User: The target is a sortilin N-terminal domain-containing protein from Bacillaceae, or possibly one domain of it.

Target sequence: MLSNGKVYYTTNQGESWEQAIVPKPFYVVQISDDGDLIGLTEEKKILQKTNDEWNEITMPKRNDEPLDIKVINNRLFITTQSGIWVRDLQEGNWRKINVDEEVVKFVKKGEKLFGTTHRGEAIYSINTKDERKSEKVFDARDFIVWDVDIMGDTLWIATIPDYSWEEMPIPQRR

Starting minibinder: MRERFEELARRFAERVEEALRDVPDGGELDVKIYALLLDEDGNPHVIYPFEFRIRADRRRRRR

In silico complex, binder last:
């Protein structure tokens, strides 16, 4: 649920907070190092506020939809149906990060970026300093990655079995 | 820091509860939670698995 289209942000480490009126409901909001707001809308558009004006960021491929976004060191990382892409916020050239599986969600802590795959098969580490590198760091095998979070220097991974519900045992007598 | 850990545990518990709704009454759900420790460079170093087996029990008095 998105309420009244207001977002509070700071550009001075919490000394003061400013209010921004967003043009559309966002379900992901990021703030760049320069204080620009970047939002992923429910219509699967990416908008950036620069100089009190909201502008749409053009997708790297036509008909791709952004599934998740993160901003790290003034670079925008997005994951789409066609792959993971990165661009500088100020210069619009997209560069593709090679990942063999579709990533649908990012988890970020500082400069550390991880992506979970569409069916929960794996977790990839994305090198935010060498954008051509990614590495599978967890393979769920017969399980599905269901949730991931970073706390301190620990990546917490919750998994459940990869069952078809039609294959689940039916209670008979216990 | 402890508040963050408690929030993570609560969120994971909610996810398990969602999965249990699809498990037939009397069935079991195997849950594995992993702590993947990262080194100073952010690379995986050590992994600790925790396994839980949870039975779905939807008798009236327990709703």
């Amino acid at each position: 649920m998105l309420s009244n289209g207001k977002v509070y942000y700071t550009t001075n480490q919490g000394e003061s907070w400013e209010q921004a009126i967003v043009p559309k409901p966002f379900y992901v909001v990021q703030i760049s190092d320069d204080g620009d707001l970047i939002g992923l809308t429910e219509e699967k558009k990416i908008l950036q506020k620069t100089n009190d004006e909201w502008n749409e960021i053009t997708m790297p491929k036509r008909n791709d939809e952004p599934l998740d976004i993160k901003v790290i060191n003034n670079r925008l990382f997005i994951t789409t149906q066609s792959g993971i892409w990165v661009r500088d916020l100020q210069e619009g050239n997209w560069r593709k990060i090679n990942v063999d599986e579709e990533v649908v969600k990012f988890v970020k802590k500082g400069e550390k970026l991880f992506g979970t795959t569409h069916r929960g098969e794996a977790i990839y580490s994305i090198n935010t300093k060498d954008e051509r590198k990614s590495e599978k760091v967890f393979d769920a095998r017969d399980f599905i990655v269901w949730d991931v979070d970073i706390m301190g220097d620990t990546l917490w991974i919750a998994t459940i079995p990869d069952y078809s519900w039609e294959e689940m045992p039916i209670p008979q007598r216990r | 820091m402890r508040e963050r850990f408690e929030e993570l545990a609560r969120r994971f518990a909610e996810r398990v509860e969602e999965a249990l709704r699809d498990v037939p009454d009397g069935g079991e759900l195997d849950v594995k939670i992993y702590a993947l420790l990262l080194d100073e460079d952010g690379n995986p170093h050590v992994i600790y698995p925790f396994e839980f087996r949870i039975r779905a029990d939807r008798r009236r008095r327990r709703r």

Where does the binder sit?

Reply: On a site built mostly of strands. All structures and binding outcomes here are computed predictions rather than measurements. The binder's first strand pairs with the backbone of target Leu155, Ile157 and Thr159, while its helix covers target Trp146, Trp156 and the acidic Asp147 and Asp149.

User: Tighter or looser binding after changing binder Tyr34 to Gly and Leu38 to Asn?

Reply: Much looser, by prediction, with no reliable pose. Tyr34 originally lies against target Phe138, Ile157 and Thr159, and Leu38 against target Phe114. Both substitutions remove hydrophobic surface, and glycine may also loosen the strand. The start remains the working design.

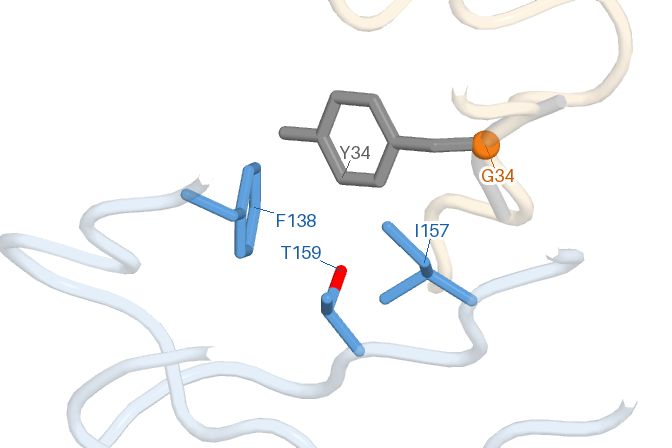
Binder Tyr34 to Gly by target Phe138, Ile157 and Thr159, with the old side chain gray, the new orange and target residues blue. Each close-up shows one of several predicted models, with close polar atoms joined by dashes; the description keeps to bonds found in a majority of the models.

User: Would Tyr34 to Trp with Arg55 to Gly be a step backward?

Reply: Yes, predicted binding worsens. Tryptophan keeps tyrosine's contacts and adds a hydrogen bond to target Thr159, but binder Leu36 replaces Ile47 against target Phe138. Position 55 has no lasting target contact, though glycine there might destabilize the binder's second strand.

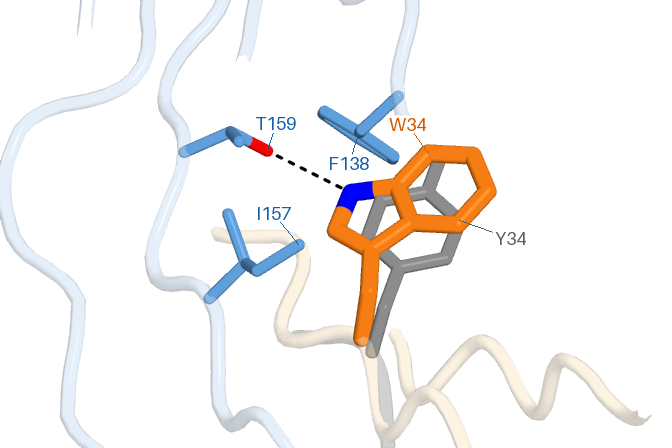
Binder Tyr34 to Trp by target Phe138, Ile157 and Thr159.

User: True or false: Tyr34 to Met, Leu37 to Trp and Arg55 to Lys would cost some binding.

Reply: True, the predicted loss is large, and the binder cannot be placed confidently. Of the original residues, only Tyr34 engages the target substantially, so its missing ring is a suspect, though added bulk at 37 could also matter.

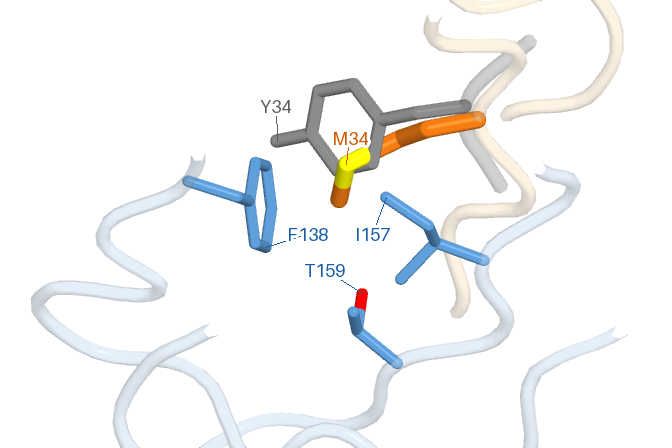
Binder Tyr34 to Met by target Phe138, Ile157 and Thr159.

User: Tighter or looser after Arg11 to Leu and Ile33 to Gln?

Reply: Far looser in the prediction, which yields no dependable pose. Leucine cannot make the salt bridges from helix residue Arg11 to target Asp147 and Asp149, and polar glutamine probably suits target Trp156 less than the strand's Ile33 does.

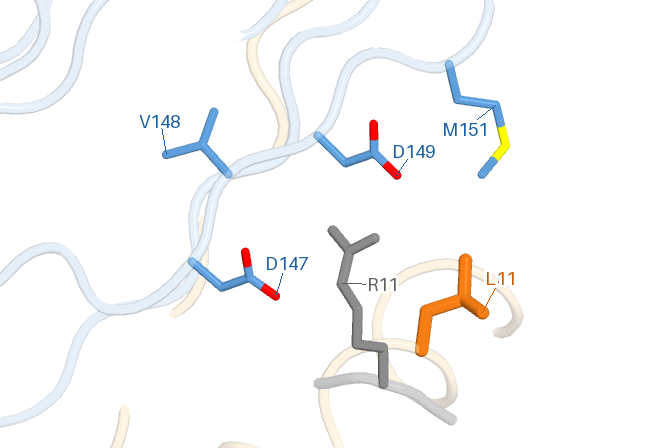
Binder Arg11 to Leu, overlaid on the earlier pose, by target Asp147, Val148, Asp149 and Met151.

User: Would Val23 to Thr with Leu36 to Ile set the binder back?

Reply: Yes, modelled binding weakens. Loop position 23 loses target Met168, perhaps because threonine is more polar. Ile36 keeps leucine's contacts with target Leu155 and Ile157, but binder Ile47 leaves target Phe138.

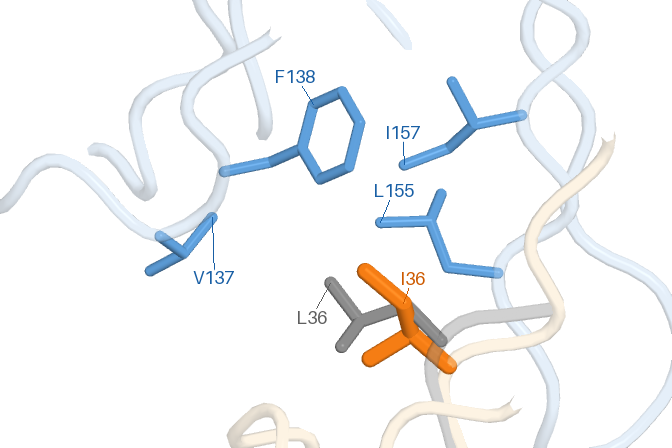
Binder Leu36 to Ile by target Val137, Phe138, Leu155 and Ile157.

User: True or false: Phe12 to Leu, Glu18 to Arg and Tyr34 to Lys would sacrifice binding.

Reply: True, predicted binding falls sharply, leaving the pose uncertain. In the helix, Phe12 normally covers target Asp147, Trp156 and Ala158, whereas Glu18 only grazes target Trp146. Removing aromatic rings from both helix and strand plausibly undermines the packing.

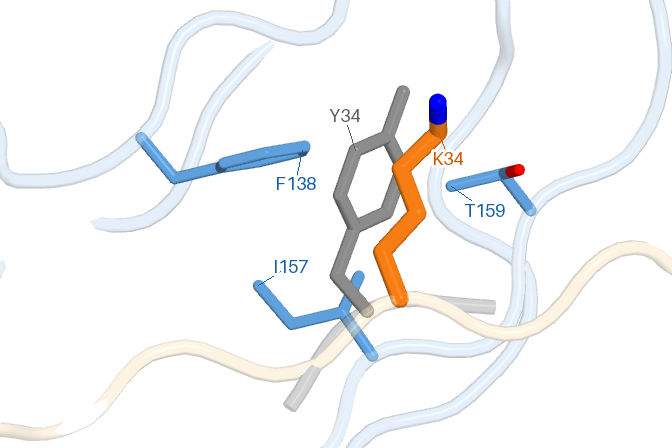
Binder Tyr34 to Lys by target Phe138, Ile157 and Thr159.

User: Tighter or looser with Val16 to Leu and Arg55 to Leu?

Reply: Looser, as computed. The longer Leu16 reaches target Trp146, but binder Arg4 and Leu8 lose packing against target Met151, and binder Arg11 against target Asp149. Extra bulk may nudge the helix. Position 55 still makes no steady contact.

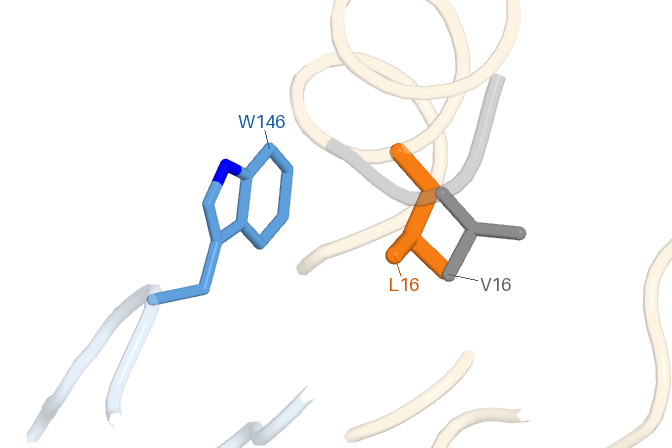
Binder Val16 to Leu by target Trp146.

User: Would Phe12 to Leu, Asp22 to Asn and Leu38 to Phe be a step backward?

Reply: Yes, a large predicted one, with no trustworthy pose. The design shrinks the side chain on target Trp156, neutralizes the loop residue on target Trp165 and enlarges the one on target Phe114. Any of these could spoil the fit.

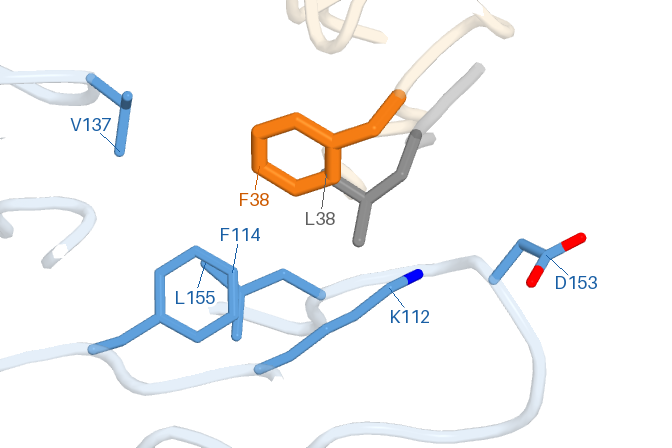
Binder Leu38 to Phe by target Lys112, Phe114, Asp153 and Leu155.

User: True or false: Ala19 to Asn, Leu37 to Pro and Ile47 to Ala would cost binding.

Reply: False; it gains predicted binding and becomes the working design. Local contacts don't explain why: Asn19 only brushes target Trp146, where alanine meets both it and Ile160; Ala47 gives up target Phe138; and Pro37, like leucine, skims target Asp153 and Thr154.

The helix may seat better, however. Binder Phe5, Ala9 and Phe12 gain target Thr154, Trp156 and Val148 respectively, although binder Arg4 loses its salt bridge to target Asp149. No single substitution can take the credit.

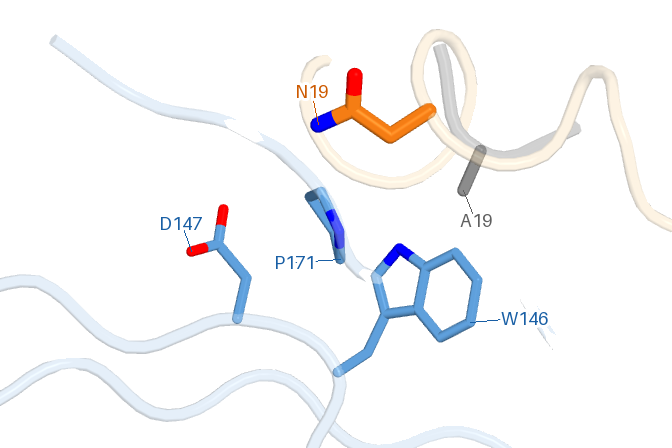
Binder Ala19 to Asn by target Trp146, Asp147 and Pro171, with the old binder overlaid on the new pose.

User: Tighter or looser when that design takes Glu28 to Phe and Leu38 to Val?

Reply: Much looser, by prediction. Phe28 loses glutamate's faint touch on target Tyr163. Val38 keeps target Phe114 and Leu155 and adds Lys112, but the pose shifts and the helix's newly gained contacts vanish. Shorter, branched valine may seat the loop differently.

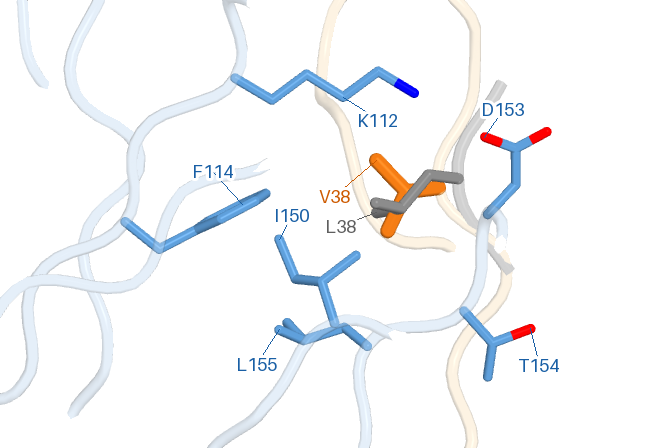
Binder Leu38 to Val by target Lys112, Phe114, Asp153 and Leu155.

User: Would Glu28 to Met with Leu36 to Val be a setback?

Reply: Yes, expected binding worsens greatly. Met28 merely grazes target Ile170, and Val36 retains leucine's partners. Yet the binder shifts, its Ala9 leaving target Trp156 and its Phe12 leaving target Asp147. Side-chain shape in the strand may influence where the helix rests.

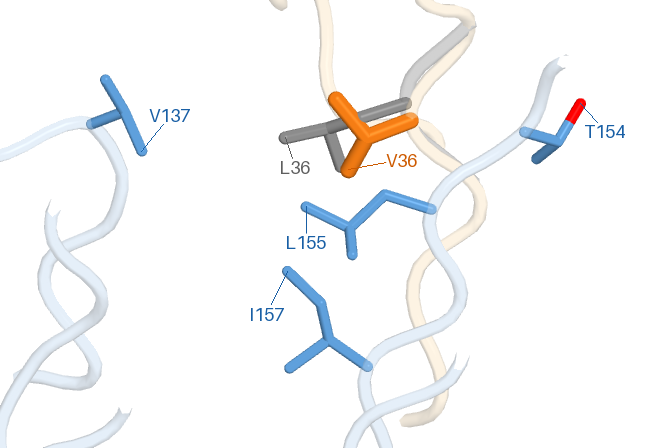
Binder Leu36 to Val by target Val137, Thr154, Leu155 and Ile157.

User: True or false: Ala9 to Glu and Leu36 to Ala would weaken binding.

Reply: True, and heavily, in the prediction. Glu9 loses alanine's contact with target Trp156, Ala36 no longer reaches target Ile157, and the pose moves. A charge at one position and a shortened side chain at the other probably suit these hydrophobic partners poorly.

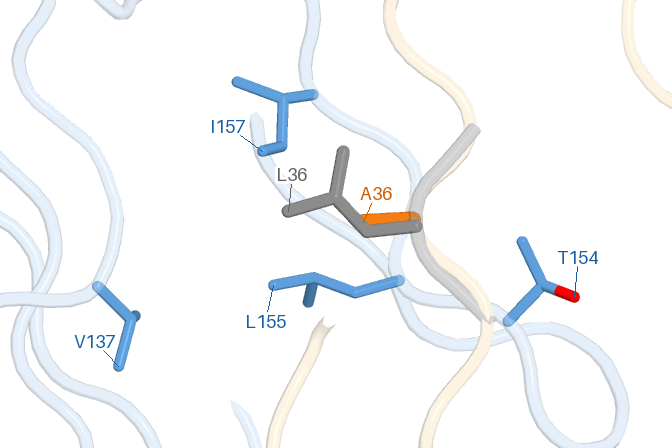
Binder Leu36 to Ala by target Val137, Thr154, Leu155 and Ile157.

User: Tighter or looser after Val16 to Met, Asn19 to Ala and Pro44 to Ala?

Reply: Far looser, as modelled. Met16 meets target Trp146, as valine does in the working design, and Ala19 joins it. But Ala44 keeps little of proline's contact with target Val137, and binder Phe12 loses target Val148, Asp149 and Ile157, which may outweigh the added packing.

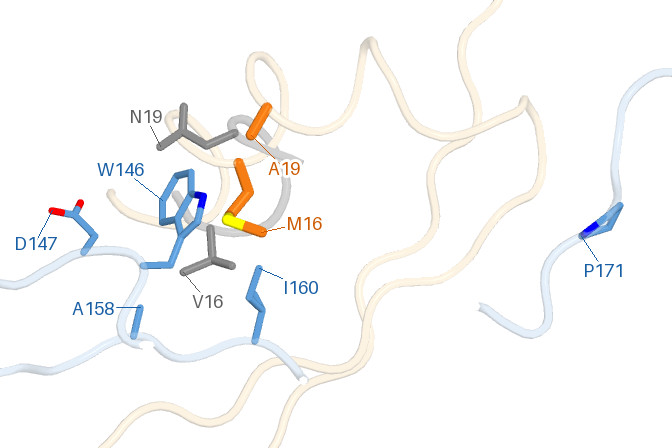
Binder Val16 to Met and Asn19 to Ala by target Trp146, Asp147, Ala158 and Ile160.

User: Would Val31 to Leu, Glu40 to Ala and Pro44 to Leu be a step backward?

Reply: Yes, computed binding drops steeply. Strand position 31 stays marginal and loop position 40 uninvolved. Leu44 extends beyond target Val137 to Phe114 and Leu155, while binder Leu38 loses target Phe114, suggesting that the leucines compete for one patch.

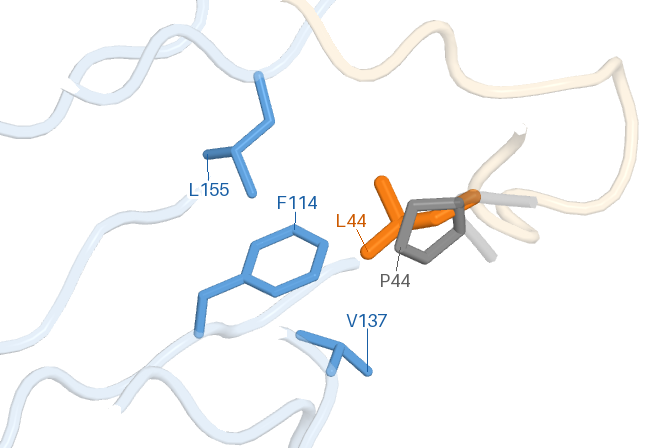
Binder Pro44 to Leu by target Phe114, Val137 and Leu155.

User: True or false: Phe5 to Tyr and Leu8 to Pro would cost some binding.

Reply: False; predicted binding improves, and both join the working design. Tyr5 keeps target Thr154 and Trp156, and Pro8 keeps Trp156, so the contacts don't explain the gain. Tyrosine preserves the aromatic ring, but proline usually strains a helix, so this is a poor basis for a general rule.

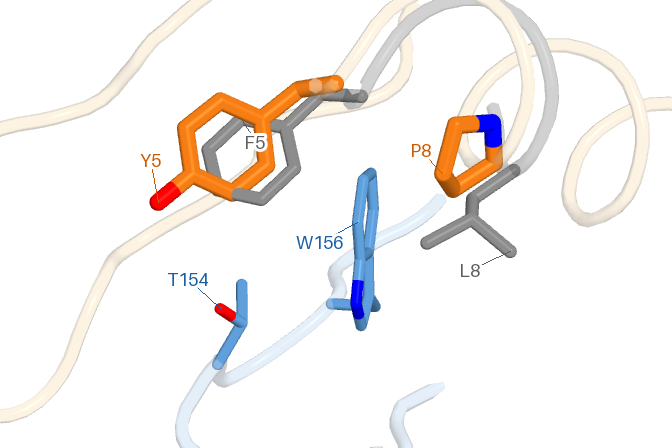
Binder Phe5 to Tyr and Leu8 to Pro by target Thr154 and Trp156.

User: Tighter or looser with Leu20 to Gln and Leu38 to Arg?

Reply: Much looser is the prediction, and the pose shifts. Loop residue Gln20 abandons leucine's packing on target Trp146. Arg38 gives up target Phe114, Leu155 and the backbone bond to Asp153, and sits near target Lys112, where the positive charges probably repel.

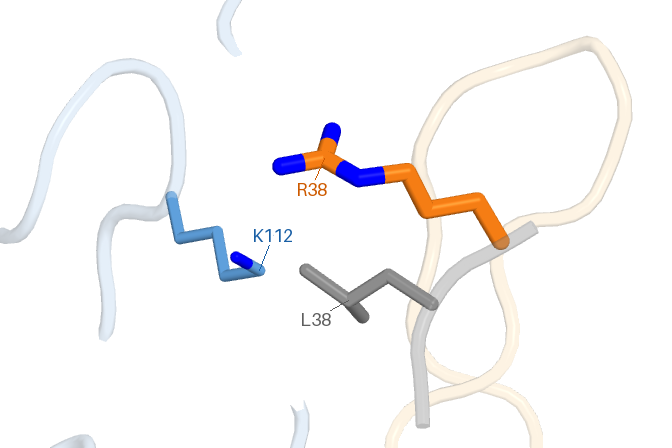
Binder Leu38 to Arg by target Lys112, with the old binder overlaid on the new pose.

User: Would Tyr5 to Gln with Leu36 to Tyr set the binder back?

Reply: Yes, predicted binding is far worse. Gln5 keeps target Trp156 but loses Thr154. Tyr36 holds its backbone pairing while trading packing on target Leu155 for Phe138. The missing ring at 5 or the extra bulk at 36 could be responsible.

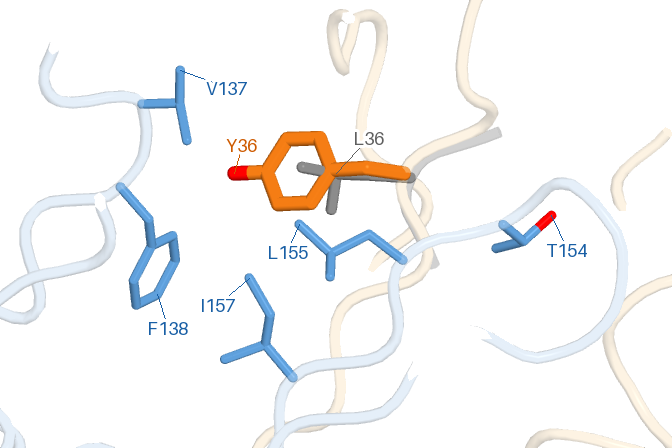
Binder Leu36 to Tyr by target Phe138, Leu155 and Ile157.

User: Which design is best overall?

Reply: The one combining Phe5 to Tyr, Leu8 to Pro, Ala19 to Asn, Leu37 to Pro and Ile47 to Ala. It is predicted to bind far better than the start, with a confidently modelled interface.

Final sequence: MRERYEEPARRFAERVEENLRDVPDGGELDVKIYALPLDEDGNPHVAYPFEFRIRADRRRRRR

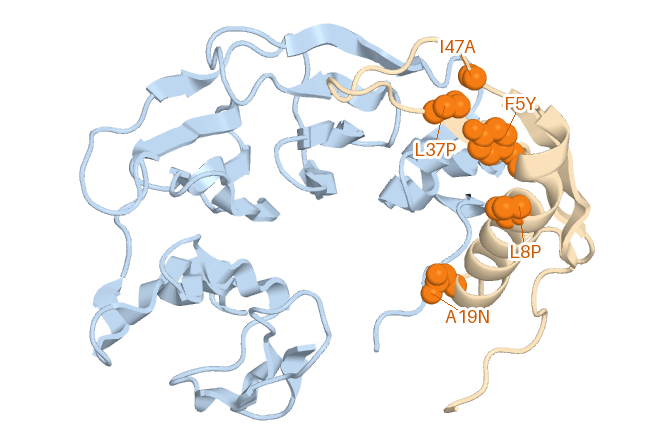
The whole final complex, with the target pale blue, the binder pale orange and side chains that differ from the start as orange spheres.

User: What does this target want from a binder?

Reply: The predictions favor backbone pairing from binder positions 32, 34, 36 and 38 to target Thr159, Ile157, Leu155 and Asp153. They prefer tyrosine at 34 against target Phe138, leucine at 36 against target Leu155 and Ile157, leucine at 38 against target Phe114, and compact proline at 44 on target Val137.

Around target Trp156, they favor aromatic rings at binder 5 and 12, small alanine at 9 and hydrophobic isoleucine at 33. Nonpolar binder Val16 and Leu20 cover target Trp146, while binder Arg15 offers positive charge to target Asp147 and Asp149.

They disfavor resizing binder 34, 36 or 38, putting polar side chains at 9, 20 or 33, and placing positive charge near target Lys112. Because every design combines substitutions, these preferences are inferences. An added contact is best judged by what happens across the rest of the interface.